The starting design was a 64-residue minibinder against a PRELI-like family-domain-containing protein from Phyllosticta.

Target: MKIFSTSHDFNYSWEEVSIANWRKYSPWNKKTPHVIAVDTLARHVDPETGILRTERLITCHQSAPKWLSSFLGGTEVSHVYETSYVDPRTKTVTMCSTNMTWADLLSVRETVVYKPCAAARNSKTTFEQTAQIVAMCGGWQKVKNSIEQFTVERFSQNAAKGREGFEMVLEMSRRVFAQERERLAQQVEAKL

Starting design: MKVRLVRIRYYVRKGDEYKILDIERERFEENFNDFEPYEVYFKYKPKYKGYEPYKTVKLEEEEI

Folding the sequences together gives this model.
Amino acid sequence: MKIFSTSHDFNYSWEEVSIANWRKYSPWNKKTPHVIAVDTLARHVDPETGILRTERLITCHQSAPKWLSSFLGGTEVSHVYETSYVDPRTKTVTMCSTNMTWADLLSVRETVVYKPCAAARNSKTTFEQTAQIVAMCGGWQKVKNSIEQFTVERFSQNAAKGREGFEMVLEMSRRVFAQERERLAQQVEAKL
Amino acid sequence: MKVRLVRIRYYVRKGDEYKILDIERERFEENFNDFEPYEVYFKYKPKYKGYEPYKTVKLEEEEI
């Protein structure tokens, strides 16, 4: 098993982050061109807690090297299953993802948490990301360790691109809402 | 890049038991054939375990 862990602060409020997160796979994100479809499979608000639970299936072009892809079944497309929780009481967004493609041979489990930055609760959000990588194929432990190491290194590289992409989504989201606030203000003024 | 919004209804059955599953798809690639996610999704949903689709319907489709 290999573990990846990182933390980052975005200069956006938790409210801004929680809204923009719905668009993180959209064309606003120029760093995720490998995502080709997002399916929303379920969405439910718990009436007692107010927690919004959403299930999504993310479809991507396969990015693994051909030797690894051929070893694991030669697929052109990969699927990731994502469960998210938005808790307005604790101001926490939790994203749990797992690979569906090759799931019997290689497990990649990711958890992402967004919460207000303790040092600047109204203006900054702390992003925490962990991933667990387990190879169940390969026969020998040394081969399993090599597959896990390669996977964690690729995950780390993609995670950095993912943070850059989400920054683009955050900036676009802020711009769109600023334009809408200005439009509404002009409408109210015109009625006076 | 254009975004195509598709609402898809799956009619699924397990013997004499029938259910409906609605999905909302955002498609970012114009030439992507609509893959049916039902096999992947049903792996994760115990209430749909053993159900198989027998009819699939596109309810709505629009471009933004």
């Amino acid at each position: 098993m290999k573990i990846f862990s990182t933390s980052h602060d975005f200069n956006y409020s938790w409210e801004e982050v929680s809204i923009a997160n719905w668009r993180k796979y959209s064309p606003w994100n120029k760093k995720t061109p490998h995502v080709i479809a997002v399916d929303t499979l379920a969405r439910h608000v718990d009436p007692e807690t107010g927690i919004l639970r959403t299930e999504r299936l993310i479809t991507c072009h396969q990015s693994a090297p051909k030797w690894l892809s051929s070893f694991l079944g030669g697929t052109e497309v990969s699927h990731v299953y994502e469960t998210s929780y938005v808790d307005p009481r604790t101001k926490t967004v939790t994203m749990c993802s797992t690979n569906m493609t090759w799931a019997d041979l290689l497990s990649v489990r990711e958890t992402v948490v967004y919460k207000p930055c303790a040092a600047a609760r109204n203006s900054k959000t702390t992003f925490e990301q962990t991933a667990q990588i387990v190879a169940m194929c390969g026969g020998w432990q040394k081969v399993k360790n090599s597959i896990e190491q390669f996977t964690v290194e690729r995950f780390s590289q993609n995670a950095a691109k993912g943070r850059e992409g989400f920054e683009m989504v955050l900036e676009m989201s802020r711009r769109v809402f600023a334009q809408e606030r200005e439009r509404l203000a002009q409408q109210v003024e015109a009625k006076l | 890049m254009k975004v195509r919004l598709v609402r898809i209804r799956y009619y699924v059955r397990k013997g004499d038991e029938y259910k409906i599953l609605d999905i909302e798809r955002e498609r970012f690639e114009e030439n992507f054939n609509d893959f049916e996610p039902y096999e992947v999704y049903f792996k994760y949903k115990p209430k749909y375990k053993g159900y198989e689709p027998y009819k699939t319907v596109k309810l709505e489709e629009e471009e933004i």

The binder laid its second strand alongside a target strand, with E24, E26 and F28 forming backbone hydrogen bonds to target T40, V38 and I36. Binder F28 also nestled against the target loop around P27, while V40, Y41 and Y44 of the binder's helix covered a patch including target L41, L57, Y81 and M100. All structures and binding effects here are model predictions, and experiments might show otherwise.

The first mutant combined F28Y, E29D and K47R. Besides the contacts of F28, binder E29 had touched target I36 and hydrogen-bonded to H61, while K47 had no lasting partner. In terms of predicted binding, the trio was superior to the starting design, and it became the parent sequence. Y28 kept the old ring's contacts, D29 kept I36 but lost H61, and R47 formed a salt bridge with target E55, though near the like charge of R53. The bridge may have helped, but no mutation could be credited individually.

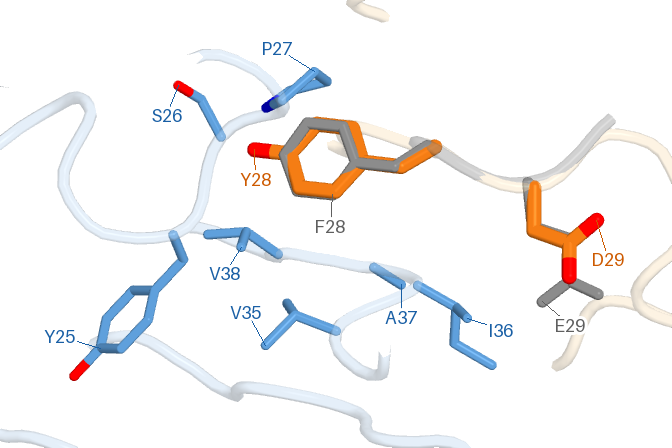
F28Y and E29D near target Y25 to P27 and V35 to V38, with old side chains gray, new ones orange and target residues blue. Here and below, any dashes link polar atoms that lie close in one sampled model; the discussion ignores those that don't recur across predictions.

E24Q neutralized a binder strand residue that had a backbone bond to target T40 and a salt bridge to R43. Compared with the parent sequence, the prediction came out about even, so the mutation was not kept. Q24 retained the backbone bond without the bridge, suggesting that this charge was dispensable.

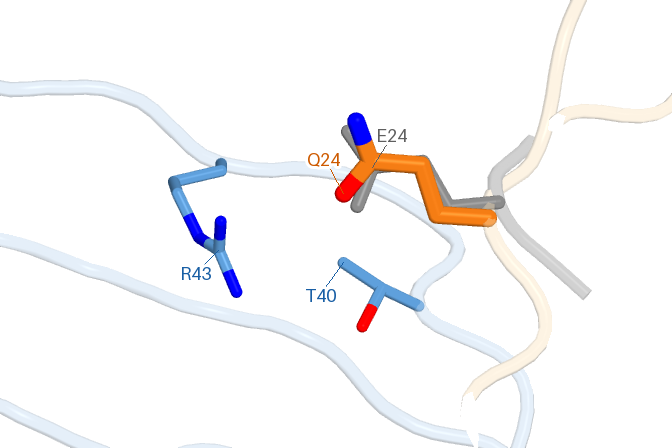
E24Q with target T40 and R43.

R25N, R27F and F32W were introduced together. Binder R25 had only grazed target V38 and D39, R27 had touched A37 and paired with the charge of D39, and F32 had rested on I36 and V77. This variant was predicted to be a far worse binder than the parent sequence. N25 hydrogen-bonded to target D39, F27 stayed on A37 and W32 added T59, but neither arginine remained to form a salt bridge. Leaving that target aspartate without a positive partner was one plausible cost.

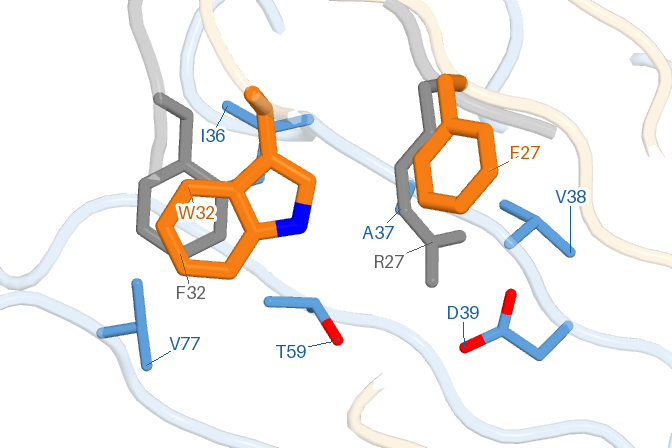
F32W and R27F near target I36 to D39, T59 and V77.

R27V changed only the binder arginine that lay on target A37 and bridged to D39. For target binding, the model rated it above the parent sequence, and it was carried forward. V27 made little contact, but binder R25 took over both the packing on A37 and the salt bridge. One arginine apparently sufficed, and valine, which favors strands, may have steadied the binder's edge.

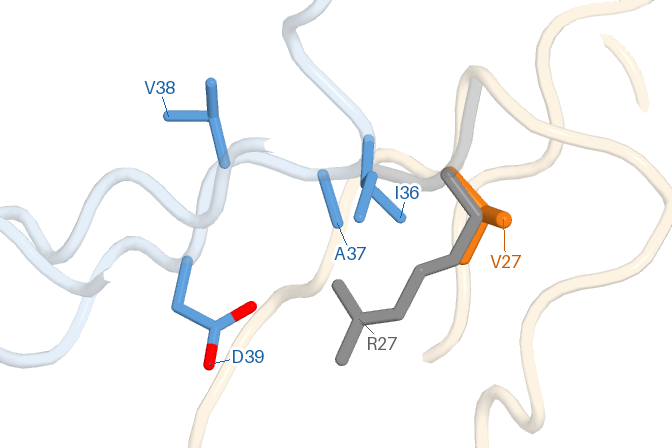
R27V beside target I36 to D39.

E39D shortened a residue in the binder's helix that had no persistent contact with the target. The computed comparison favored the mutant, which became the new parent sequence. The aspartate found no steady partner either, so contacts did not explain the gain.

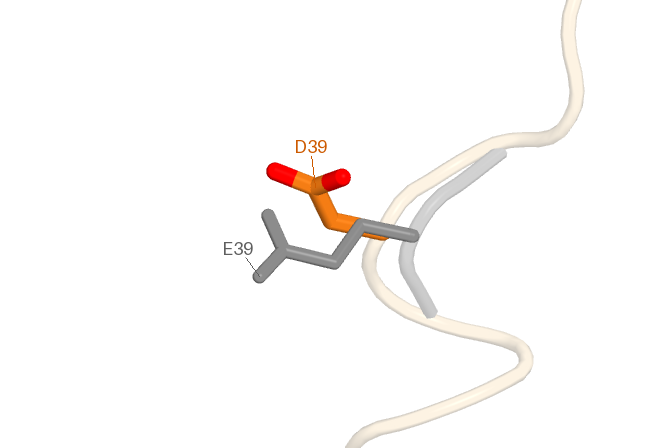
E39D, with no target residue close enough to be drawn.

E24D made the same shortening in the binder's strand, where E24 now held just its backbone bond to target T40. The variant was expected to bind far more weakly than the parent sequence. That bond survived, leaving no clear explanation in the contacts. Since glutamine had been tolerated, aspartate's poor fit to strand geometry was a possible cause.

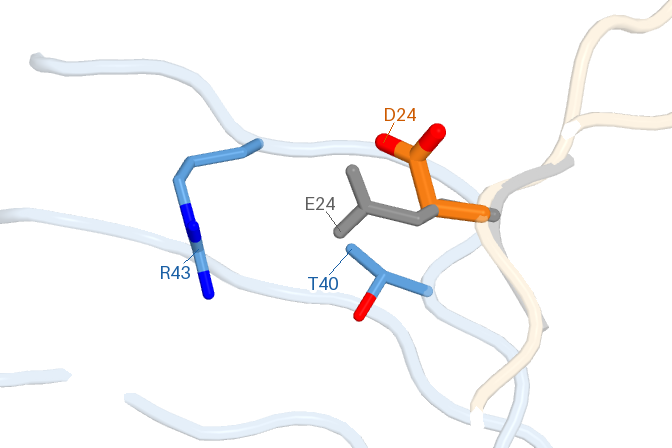
E24D with target T40 and R43.

Y44P replaced a tyrosine in the binder's helix that lay against target M100 and A103. In terms of modelled binding, it was far inferior to the parent sequence. P44 reached only M100, and binder Y38 lost its packing on target L57, T59 and H79. Proline lacks the backbone NH that a helix needs, so it probably disturbed the neighborhood as well as removing the ring.

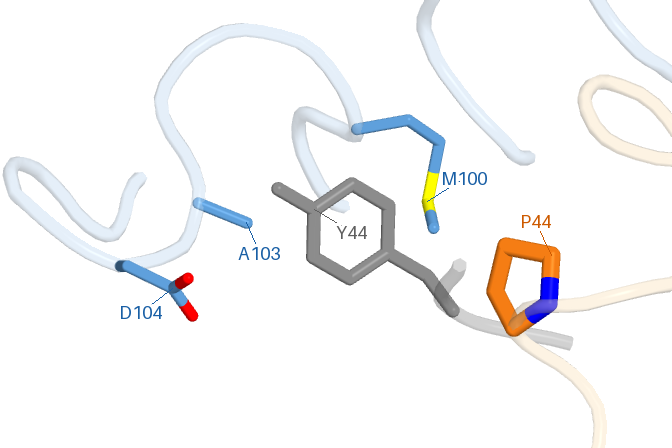
Y44P near target M100, A103 and D104.

Y44V put a small, branched side chain in place of the same ring over target M100 and A103. The prediction fell below that of the parent sequence. V44 touched target M100 and Y81 but missed A103. The milder loss than with proline suggested that backbone disruption was only part of the story, and that the ring's reach also mattered.

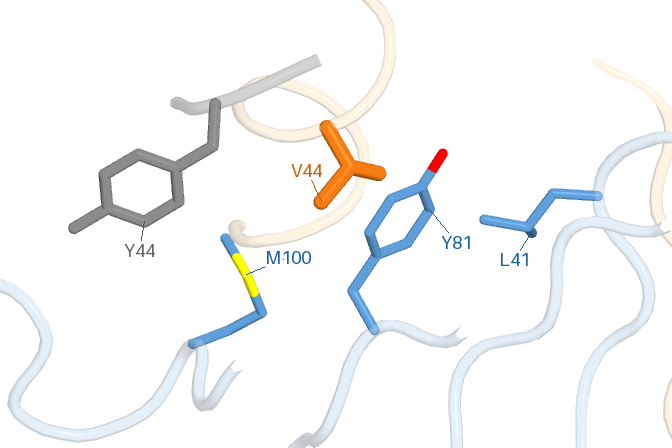
Y44V near target L41, Y81 and M100, with the old binder laid onto the new pose.

Another mutant joined I23E and R25F with Y44V. Binder I23 had packed against target D39 and L41, R25 had touched A37 and bridged to D39, and Y44 had covered M100 and A103. It was predicted to be a far worse binder than the parent sequence. The model could not place it reliably, so no new contacts could be read. Beyond the known cost of Y44V, removing a positive charge and adding a negative one near target D39 may have hurt.

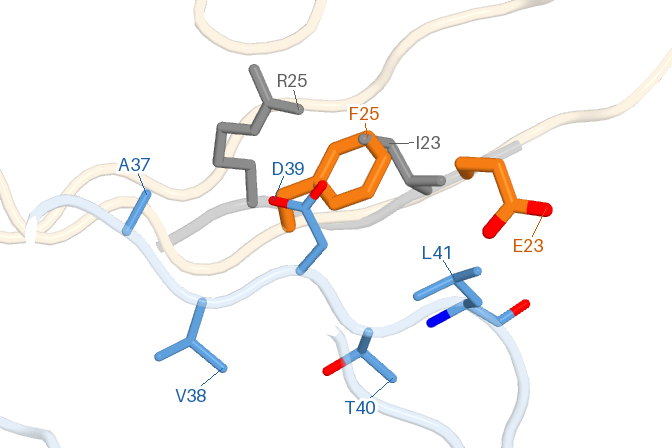
R25F and I23E near target A37 to L41, with the variant laid onto the earlier design's pose.

R25K, E26I and Y44M came next, altering the binder's arginine on target A37 and D39, its backbone partner for V38, and its ring on M100 and A103. Together they made predicted binding inferior to that of the parent sequence. K25 preserved the salt bridge but left A37, I26 kept the backbone bond, and M44 shifted to target Y81. Lost packing could account for this, though the blame could not be divided.

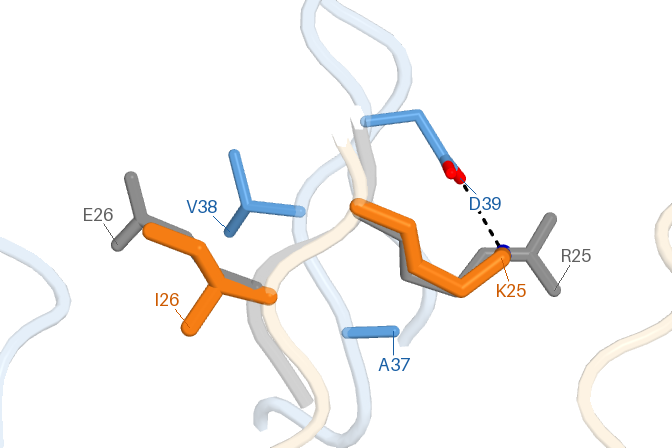
R25K and E26I opposite target A37, V38 and D39.

Y38N changed a binder loop tyrosine that packed against target L57, T59 and H79 and hydrogen-bonded to T59. The computed result was far worse than for the parent sequence. N38 touched only H79, forming a hydrogen bond there. A small polar group seemingly could not replace a ring spanning that stretch of the target's sheet.

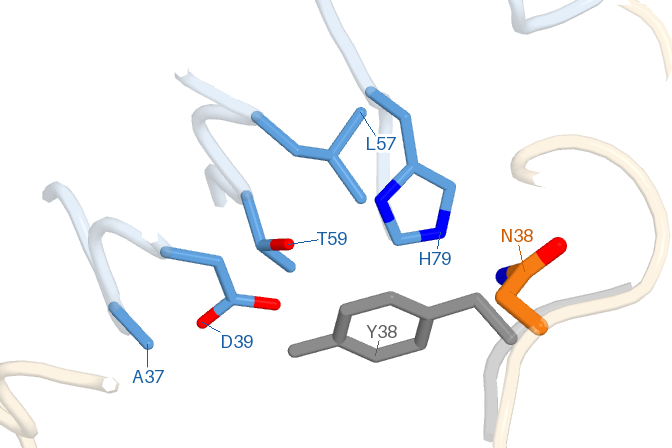
Y38N near target L57, T59 and H79.

V3I enlarged a residue in the binder's first strand that leaned on target P27. The variant was predicted to bind about as well as the parent sequence and was not adopted. I3 touched the same proline, so the extra carbon apparently found nothing more to cover.

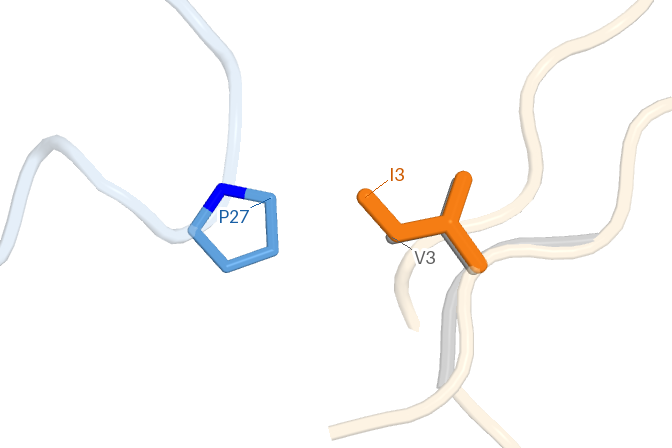
V3I against target P27.

Y28V, D29A and Y44Q formed the next mutant. Binder Y28 had contacted target Y25, S26, P27, V35 and V38, D29 now touched I36 and hydrogen-bonded to H61, and Y44 covered M100 and A103. In modelled binding, the combination was far inferior to the parent sequence. The backbone bonds from positions 28 and 29 to target I36 held, but V28 packed only on V35, A29 lost H61, and Q44 kept only M100. Stripping away both rings was a likely cause, although the mutations were not separated.

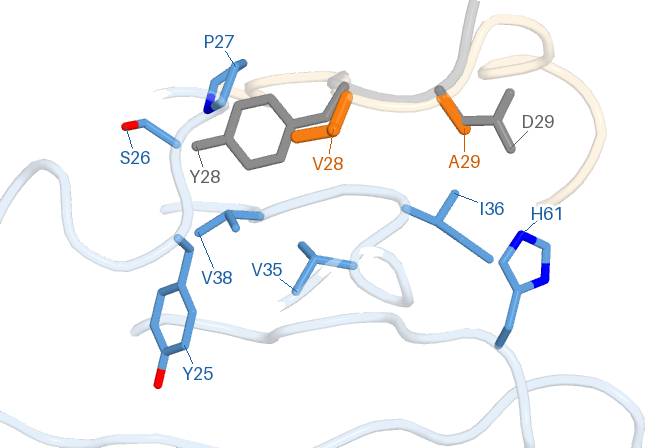
Y28V and D29A near target Y25 to P27, V35, I36, V38 and H61.

K45F replaced a binder loop lysine that touched target L41 and formed a salt bridge with E55. The prediction was level with that of the parent sequence, which stayed in place. F45 gave up the bridge but packed against target L41, L57, Y81 and M100, so added nonpolar contact may have offset the lost charge pair.

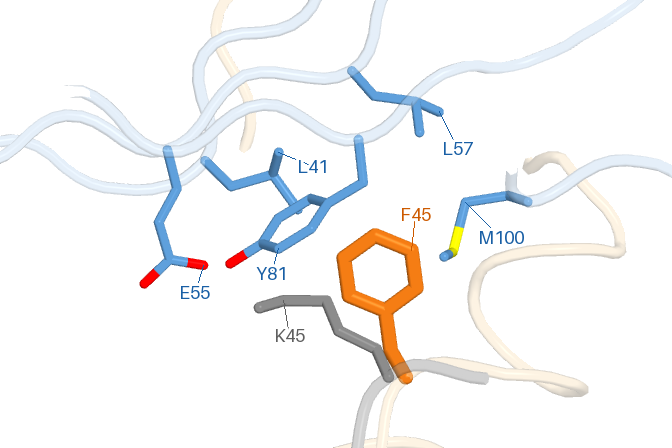
K45F among target L41, E55, L57, Y81 and M100.

E26D shortened the binder strand residue whose backbone bonded to target V38. The variant was predicted to be a worse binder than the parent sequence. The bond persisted, while binder I23 lost contact with target D39. As at position 24, aspartate may have suited the strand poorly.

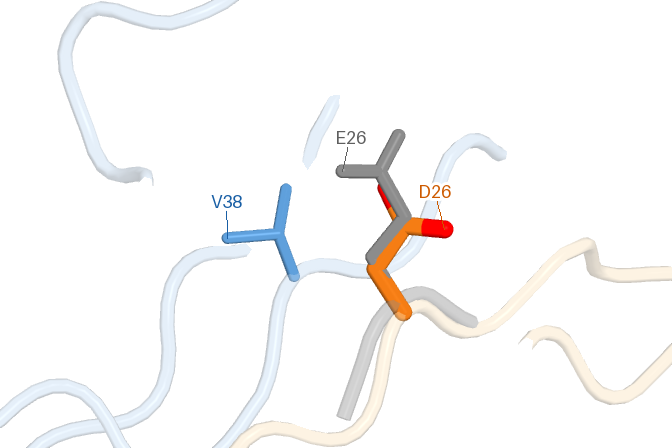
E26D opposite target V38.

The best design overall carried R27V, F28Y, E29D, E39D and K47R. It was predicted to bind far better than the starting design, with a confidently modelled interface.

Final design: MKVRLVRIRYYVRKGDEYKILDIEREVYDENFNDFEPYDVYFKYKPRYKGYEPYKTVKLEEEEI

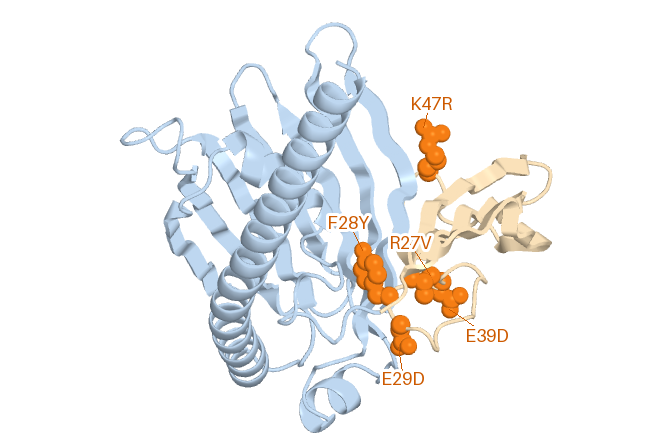
The final complex, with the target pale blue, the binder pale orange and side chains that differ from the start shown as orange spheres.

Overall, the predictions favored a binder that paired its backbone with target I36, V38 and T40 and kept strand-friendly side chains along that edge: glutamate or glutamine at binder position 24, glutamate at 26 and valine at 27. Aspartate at 24 or 26 was costly even with the backbone bonds intact. A positive partner for target D39 also appeared useful, and binder R25 supplied it.

Around that strand, the predictions favored aromatic cover, with binder Y38 on target L57, T59 and H79, Y44 on M100 and A103, and, on less direct evidence, Y28 against the loop at P27. Binder position 3 accepted valine or isoleucine, and position 45 accepted lysine or phenylalanine. The changes to avoid were shrinking those rings, putting proline in the helix and leaving target D39 without a countercharge.